# Swapping side chains in a nanobody against exosporium leader peptide

Our target was exosporium leader peptide: MGVFLDMRTSENSGSVGAPGLPLSESPEPFGVIGLQTQGVINPIITFNGTVGVTGELGDTFVVEIVRGFVYDPFFIIYRAEGTVGQNGGAEFHSFTAQDLTAPPALENVYTSFISGVSTAVRTGPEMFYGIAATN

Our starting nanobody, numbered sequentially along its chain, was: QVQLVESGGGMVQPGGSLRLSCAASGFTGGIVFESWVRRAPGKGPEWVSTIVVSNGVTSYADSVKGRFTISRDNAKNTLYLQMNSLKPEDTALYYCARSWRGGSGLDYEHWGQGTQVTVSS

This is the structural model for those sequences.
Amino acid sequence: MGVFLDMRTSENSGSVGAPGLPLSESPEPFGVIGLQTQGVINPIITFNGTVGVTGELGDTFVVEIVRGFVYDPFFIIYRAEGTVGQNGGAEFHSFTAQDLTAPPALENVYTSFISGVSTAVRTGPEMFYGIAATN
Amino acid sequence: QVQLVESGGGMVQPGGSLRLSCAASGFTGGIVFESWVRRAPGKGPEWVSTIVVSNGVTSYADSVKGRFTISRDNAKNTLYLQMNSLKPEDTALYYCARSWRGGSGLDYEHWGQGTQVTVSS
């Protein structure tokens, strides 16, 4: 049975309307968490998050979770593409992810990133959290 | 609009301590990264440490881990770097820097002027 290690949350926006920035093809962060994994070997780490996007039908966007502060494709542990399903309507997309390959460390840092076509806008909400456990 | 002003640099003997400060203008909303970056004589910039303003998540370069502590007083809008067990290799111009769009460890939207730290006998 799993034993709880830590839970951390990161809220960029709790409601529709923020940050209100166009997407960029360069990844931009929307959440950062530092999970206190306490040196455990093979920690079980899970994530949930939500992003809100408004754009044109068929506009694409990508959500990625990177182990670390800095976007580095080598450390991507989660990547999902989404598409806007209607013109001009605010949409939110929720995701679940996991990292089962994290090295033992006192703290494992994760950053969530979003990128996409500039006709789409980050209209919120933007939330990201993680839970770490061990066997 | 955004201004970053470092202070607290000076001369110190090996093994000594210094605390750097960076007074920052207010900036609200979104994820804000505040970092210390140093430039040693004859070398390129080296990332030292980062803190996330909203929730206090921190990270450190291996060369300073265990000796340096980044912190932030959000009420005073001031970033700190506590430097202990200083070595001659820590001699550098120390900058504070700020980003709200992320990026590499050296890709910041705003930079301070720098404060000199010299570690020598």

Every structure and binding change here was computed rather than measured.

## Trial 1: Ile31Glu/Phe33Tyr

We began in the binder's CDR1 with Ile31Glu/Phe33Tyr, which made two hydrophobic positions more polar. The starting design had no reliable placement on the target, so neither old residue had contacts we could trust.

The variant was predicted to lose affinity. It could not be placed either, leaving no structural explanation, and the start remained the parent sequence, meaning our best so far.

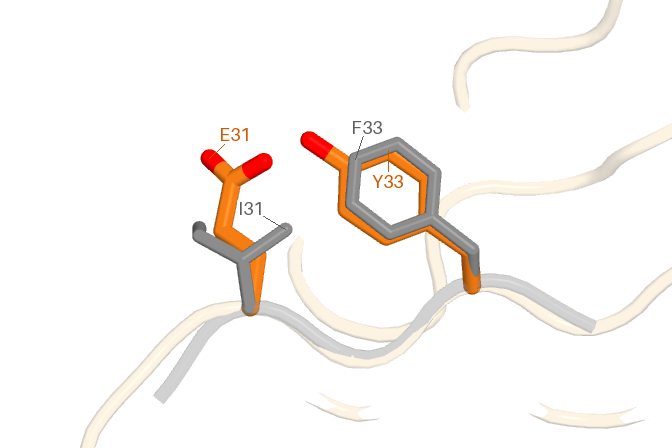
Ile31Glu/Phe33Tyr, with old side chains gray and new ones orange; target residues, blue in these close-ups, were too distant to draw. In every panel, a dashed line is a polar contact in that particular model; some don't hold up in repeat predictions, and the text doesn't count them.

## Trial 2: Gly29Pro/Thr58Trp

Next came Gly29Pro/Thr58Trp, in CDR1 and CDR2, again with no dependable contacts beforehand.

This mutant was expected to bind more avidly, and it became the parent sequence. Now we had an interface: binder Pro29 rested against target Leu21, while Trp58 only grazed target Phe69 and Glu107. Proline may have stiffened the loop and offered leucine a nonpolar surface, though this trial could not separate the swaps.

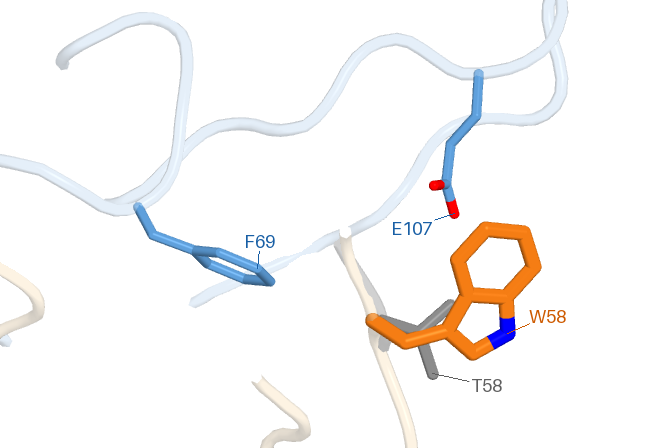
Thr58Trp beside target Phe69 and Glu107.

## Trial 3: Ile31Arg/Val57Ala

Ile31Arg/Val57Ala altered two packing residues. In CDR1, Ile31 had lain against target Asn12, Pro29, Phe30 and Gly31; in CDR2, Val57 had met target Ile33, Gly34, Phe69 and Val109.

The parent sequence was predicted to be by far the better binder. The variant found no convincing position, perhaps because arginine brought charge into a largely nonpolar patch, alanine left a gap, or both.

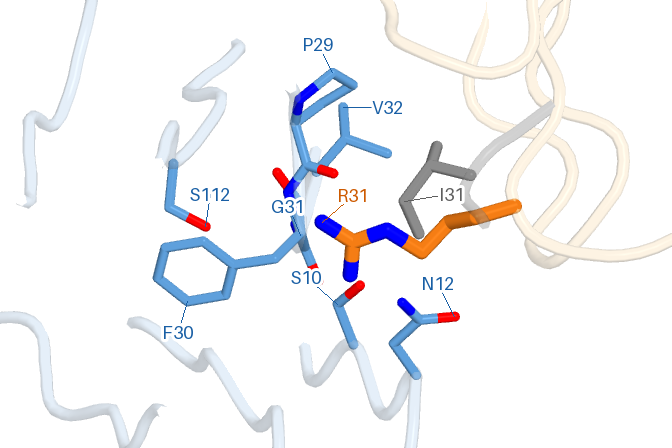
Ile31Arg near target Asn12, Pro29, Phe30 and Gly31.

## Trial 4: Val57Phe/Ser104Gly

Val57Phe/Ser104Gly enlarged that same valine, between target Ile33, Gly34, Phe69 and Val109, and removed a CDR3 serine that had brushed target Val70.

The variant gained predicted affinity, and both swaps were carried forward. Phe57 covered target Val32, Gly34, Phe69 and Val109, while Gly104 skimmed target Phe69. Elsewhere, binder Pro29 reached target Pro19, and binder Asn55 gained a hydrogen bond to the backbone of target Thr9. Binder Ile31 and Val52 let go of target Asn12 and Phe69, respectively. The larger ring plausibly filled the hydrophobic patch better, though glycine may have contributed.

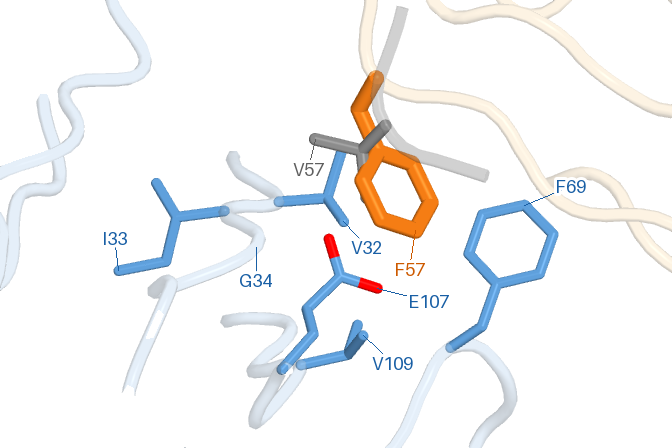
Val57Phe among target Val32, Ile33, Gly34, Phe69 and Val109.

## Trial 5: Ile31Tyr/Trp100Leu

With Ile31Tyr/Trp100Leu, one side chain grew and another shrank. Ile31 had touched target Pro29, Phe30 and Gly31, and Trp100 in CDR3 had leaned on target Leu21 and Glu28.

The mutant was expected to bind far less avidly than the parent sequence. No trustworthy complex emerged. Tyrosine may have crowded the target strand, and leucine may have lacked tryptophan's reach.

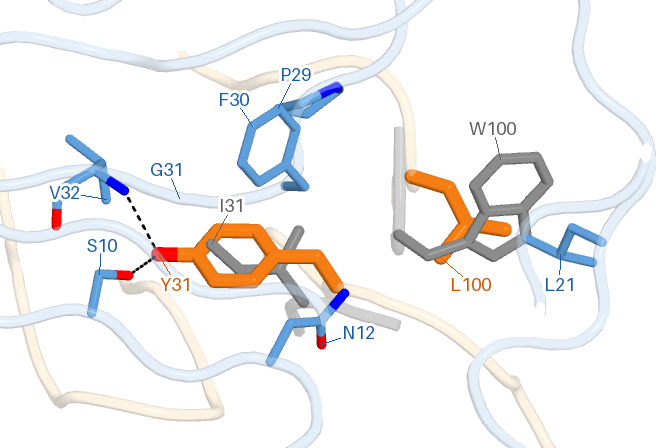
Ile31Tyr/Trp100Leu with target Leu21, Pro29, Phe30 and Gly31.

## Trial 6: Pro29Phe/Asn55Thr

Then came Pro29Phe/Asn55Thr. The binder's proline had sat against target Pro19 and Leu21, while Asn55 in CDR2 had hydrogen-bonded to the backbone of target Thr9 and Val32.

The prediction left the parent sequence far ahead as a binder, and the variant's placement was uncertain. Threonine is polar too, but its shorter reach probably could not bridge those backbone groups. Losing proline might also have loosened CDR1.

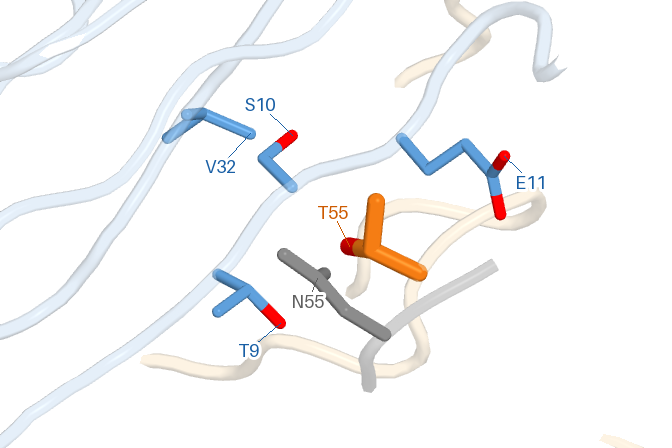
Asn55Thr beside target Thr9, Ser10, Glu11 and Val32.

## Trial 7: Trp58Thr

Trp58Thr restored the original CDR2 residue. By this point, the tryptophan had no consistent contact with the target.

The variant was predicted to gain affinity and became the parent sequence. Thr58 made no lasting contact either, but its neighbor Phe57 picked up target Ile33, so shedding bulk may have let the loop settle. In hindsight, that suggested proline had been the useful half of trial 2.

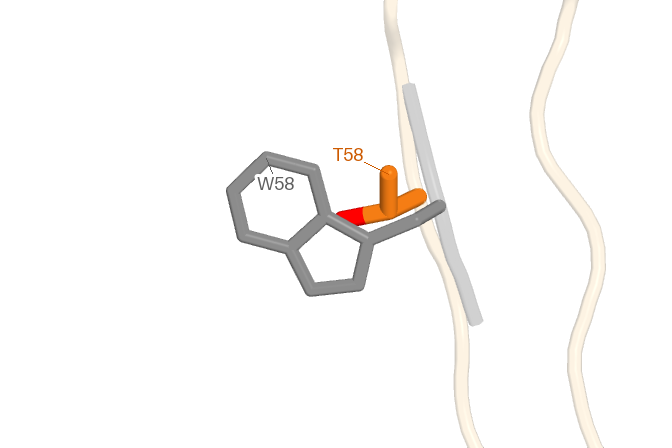
Trp58Thr, with no target residue close enough to draw.

## Trial 8: Phe33Ser

Phe33Ser was another single swap, at a CDR1 ring that had contacted both Pro29 and Phe69 of the target.

This mutant was expected to bind much less avidly than the parent sequence, and it lacked a dependable binding position. A small, polar serine presumably could not replace a ring spanning a target strand and a target loop.

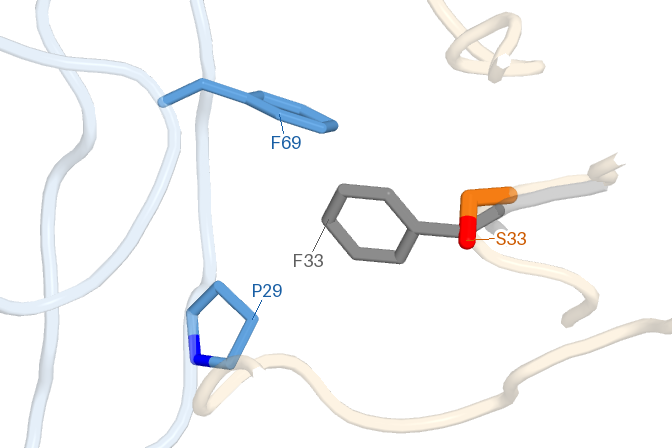
Phe33Ser with target Pro29 and Phe69.

## Trial 9: Pro29Glu/Arg101Gly

Pro29Glu/Arg101Gly replaced the proline beside target Pro19 and Leu21, along with a CDR3 arginine that had lightly touched target Glu28 and Pro29.

The parent sequence remained much the stronger predicted binder. We had no reliable new contacts to inspect, but both swaps made the binder more negative, possibly a liability near target Glu28. Glutamate also seemed a poor partner for two nonpolar residues.

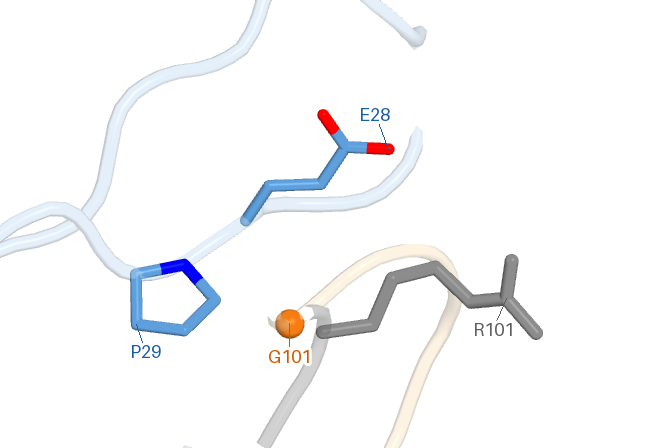
Arg101Gly near target Glu28 and Pro29.

## Trial 10: Phe57Val/Gly103Thr

Phe57Val/Gly103Thr took us back to the ring covering target Val32, Ile33, Gly34, Phe69 and Val109. Gly103, in CDR3, had grazed target Phe69 and Val70.

Predicted affinity fell far below that of the parent sequence. Yet Val57 kept the same partners, and Thr103 still brushed target Val70. Binder Ile31 regained target Asn12, but binder Thr50 lost target Phe69, and Asn55 lost its bond to target Thr9. The smaller valine may have seated CDR2 differently, although Thr103 could have shared the blame.

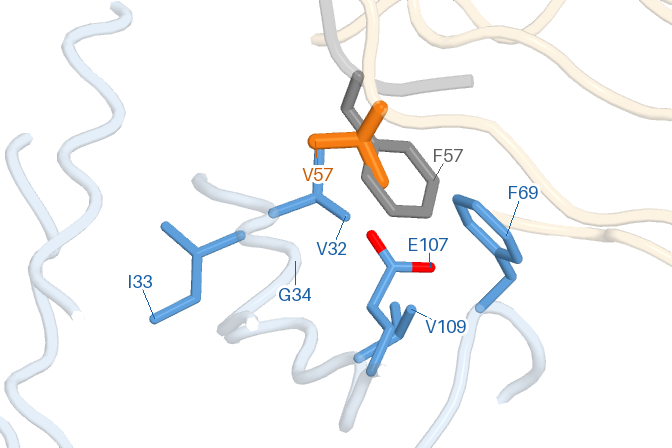
Phe57Val among target Val32, Ile33, Gly34, Phe69 and Val109.

## Trial 11: Ile31Arg/Gly102Thr

Ile31Arg/Gly102Thr put arginine where isoleucine had met target Pro29, Phe30 and Gly31. It also enlarged a CDR3 glycine that had just reached target Pro29.

The mutant was expected to bind far more weakly than the parent sequence, with no well-defined complex. As in trial 3, a long, charged residue seemed ill suited to position 31, but again a second swap clouded the reading.

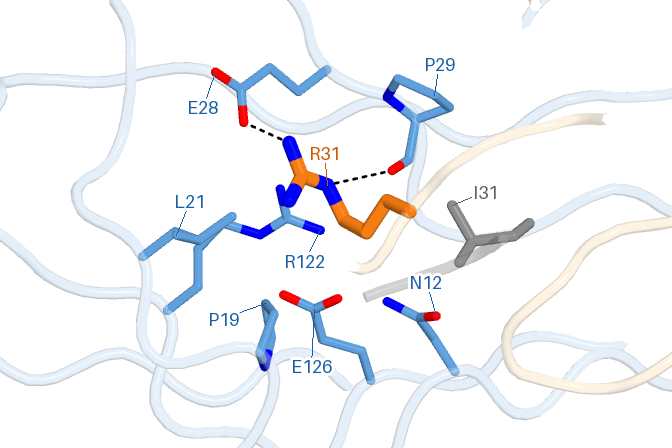
Ile31Arg with target Asn12, Leu21, Glu28 and Pro29.

## Trial 12: Ile31Val/Gly102Ala

Ile31Val/Gly102Ala changed those same positions by one carbon each, trimming the residue against target Pro29, Phe30 and Gly31 and extending the one that grazed target Pro29.

The parent sequence was predicted to outperform it by a wide margin. Val31 held only target Phe30, and Ala102 made no persistent contact. Isoleucine's extra length may have mattered, or CDR3 may have needed glycine's flexibility.

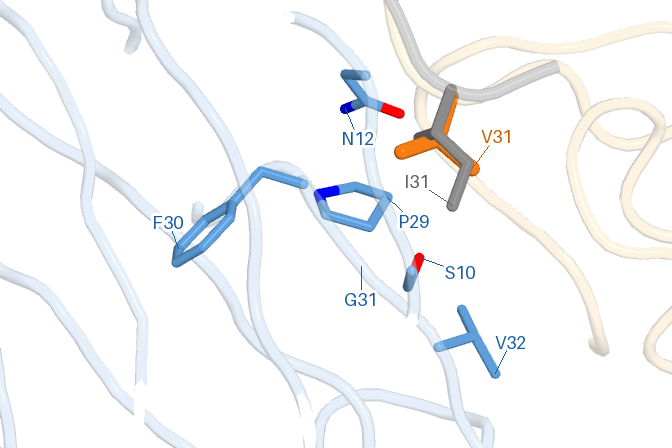
Ile31Val beside target Pro29, Phe30 and Gly31.

## Trial 13: Pro29Val/Ser59Lys

Pro29Val/Ser59Lys exchanged the proline against target Pro19 and Leu21, and a CDR2 serine against target Phe69.

The variant lost predicted affinity relative to the parent sequence. Both new residues kept the old partners, so the contacts did not explain the decline. Lost rigidity or added charge were possibilities.

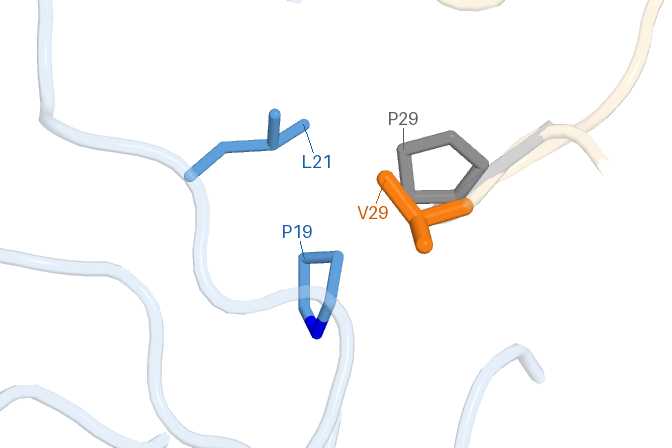
Pro29Val with target Pro19 and Leu21.

## Trial 14: Asn55Lys

Asn55Lys changed only the asparagine that had bonded to the backbone of target Thr9 and Val32.

The mutant was expected to bind far less avidly than the parent sequence and could not be placed with confidence. Asparagine's compact amide can both donate and accept hydrogen bonds. Lysine, longer and only a donor, probably could not reproduce that geometry.

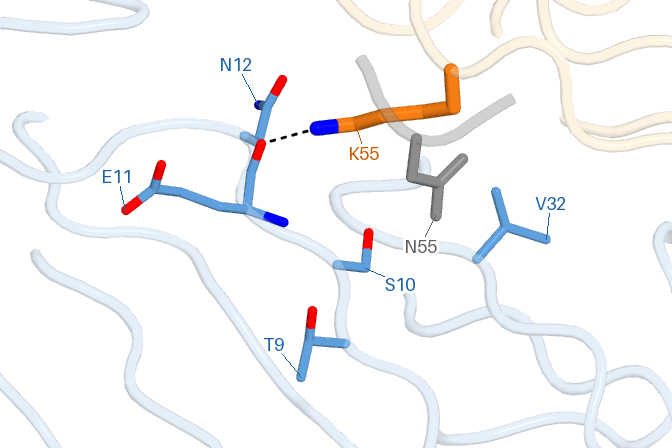
Asn55Lys near target Thr9, Ser10, Glu11 and Val32.

## Trial 15: Phe33Leu/Trp100Leu

Phe33Leu/Trp100Leu exchanged two aromatics for leucine. Phe33 had bridged target Pro29 and Phe69, and Trp100 had covered target Leu21 and Glu28.

The prediction heavily favored the parent sequence, and the variant had no settled orientation. Hydrophobicity alone apparently was not enough. At least one broad, flat ring seemed important, though we could not tell which.

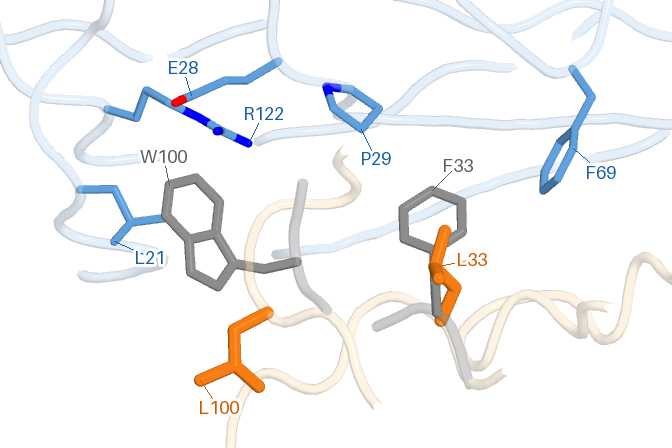
Phe33Leu/Trp100Leu with target Leu21, Glu28, Pro29 and Phe69.

## Trial 16: Phe57Leu

Phe57Leu isolated the ring lying across target Val32, Ile33, Gly34, Phe69 and Val109.

This variant was predicted to have much lower affinity than the parent sequence. Leu57 missed target Val109 but kept the rest. As in trial 10, binder Ile31 gained target Asn12, Thr50 lost target Phe69, and Asn55 lost its bond to target Thr9. That repetition suggested phenylalanine helped position its CDR2 neighbors.

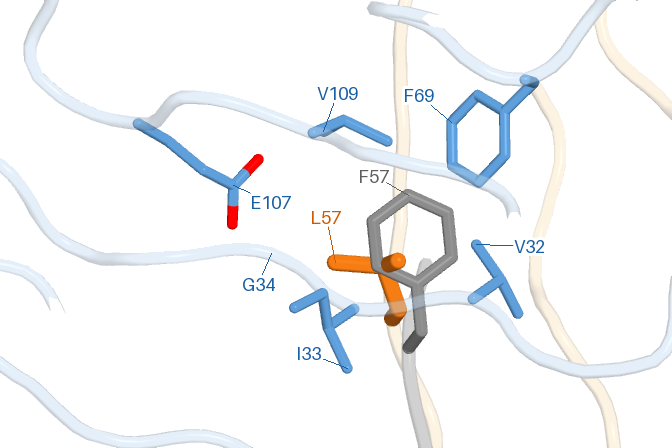
Phe57Leu among target Val32, Ile33, Gly34, Phe69 and Val109.

## What the predictions favored

The best design overall came from trial 7: QVQLVESGGGMVQPGGSLRLSCAASGFTPGIVFESWVRRAPGKGPEWVSTIVVSNGFTSYADSVKGRFTISRDNAKNTLYLQMNSLKPEDTALYYCARSWRGGGGLDYEHWGQGTQVTVSS

It carried Gly29Pro/Val57Phe/Ser104Gly, had a confidently modelled interface, and was predicted to bind far better than the start.

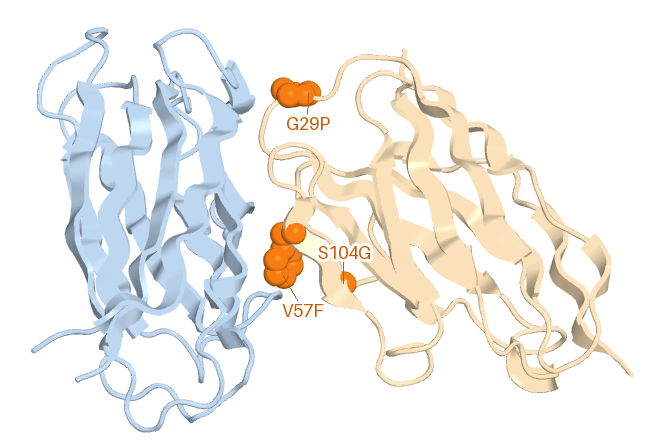
The final complex, target pale blue and binder pale orange, with side chains that differ from the start as orange spheres.

So what did this target want? The predictions favored closely fitted nonpolar side chains around a polar anchor. Single swaps gave the clearest evidence for three binder residues: an aromatic Phe57 on the patch around target Val32 and Val109, another ring, Phe33, between target Pro29 and Phe69, and the Asn55 amide against the target backbone.

Paired swaps pointed more tentatively to the binder's rigid Pro29, branched Ile31 and broad Trp100. Its Thr50, Val52 and Ser59 completed the interface, though none was tested alone.

The predictions argued against shrinking the contacting aromatics, putting lysine at binder position 55 or keeping tryptophan at 58. Less certainly, they also disfavored charge at binder positions 29 and 31, and larger residues in place of the CDR3 glycines at 102 and 103.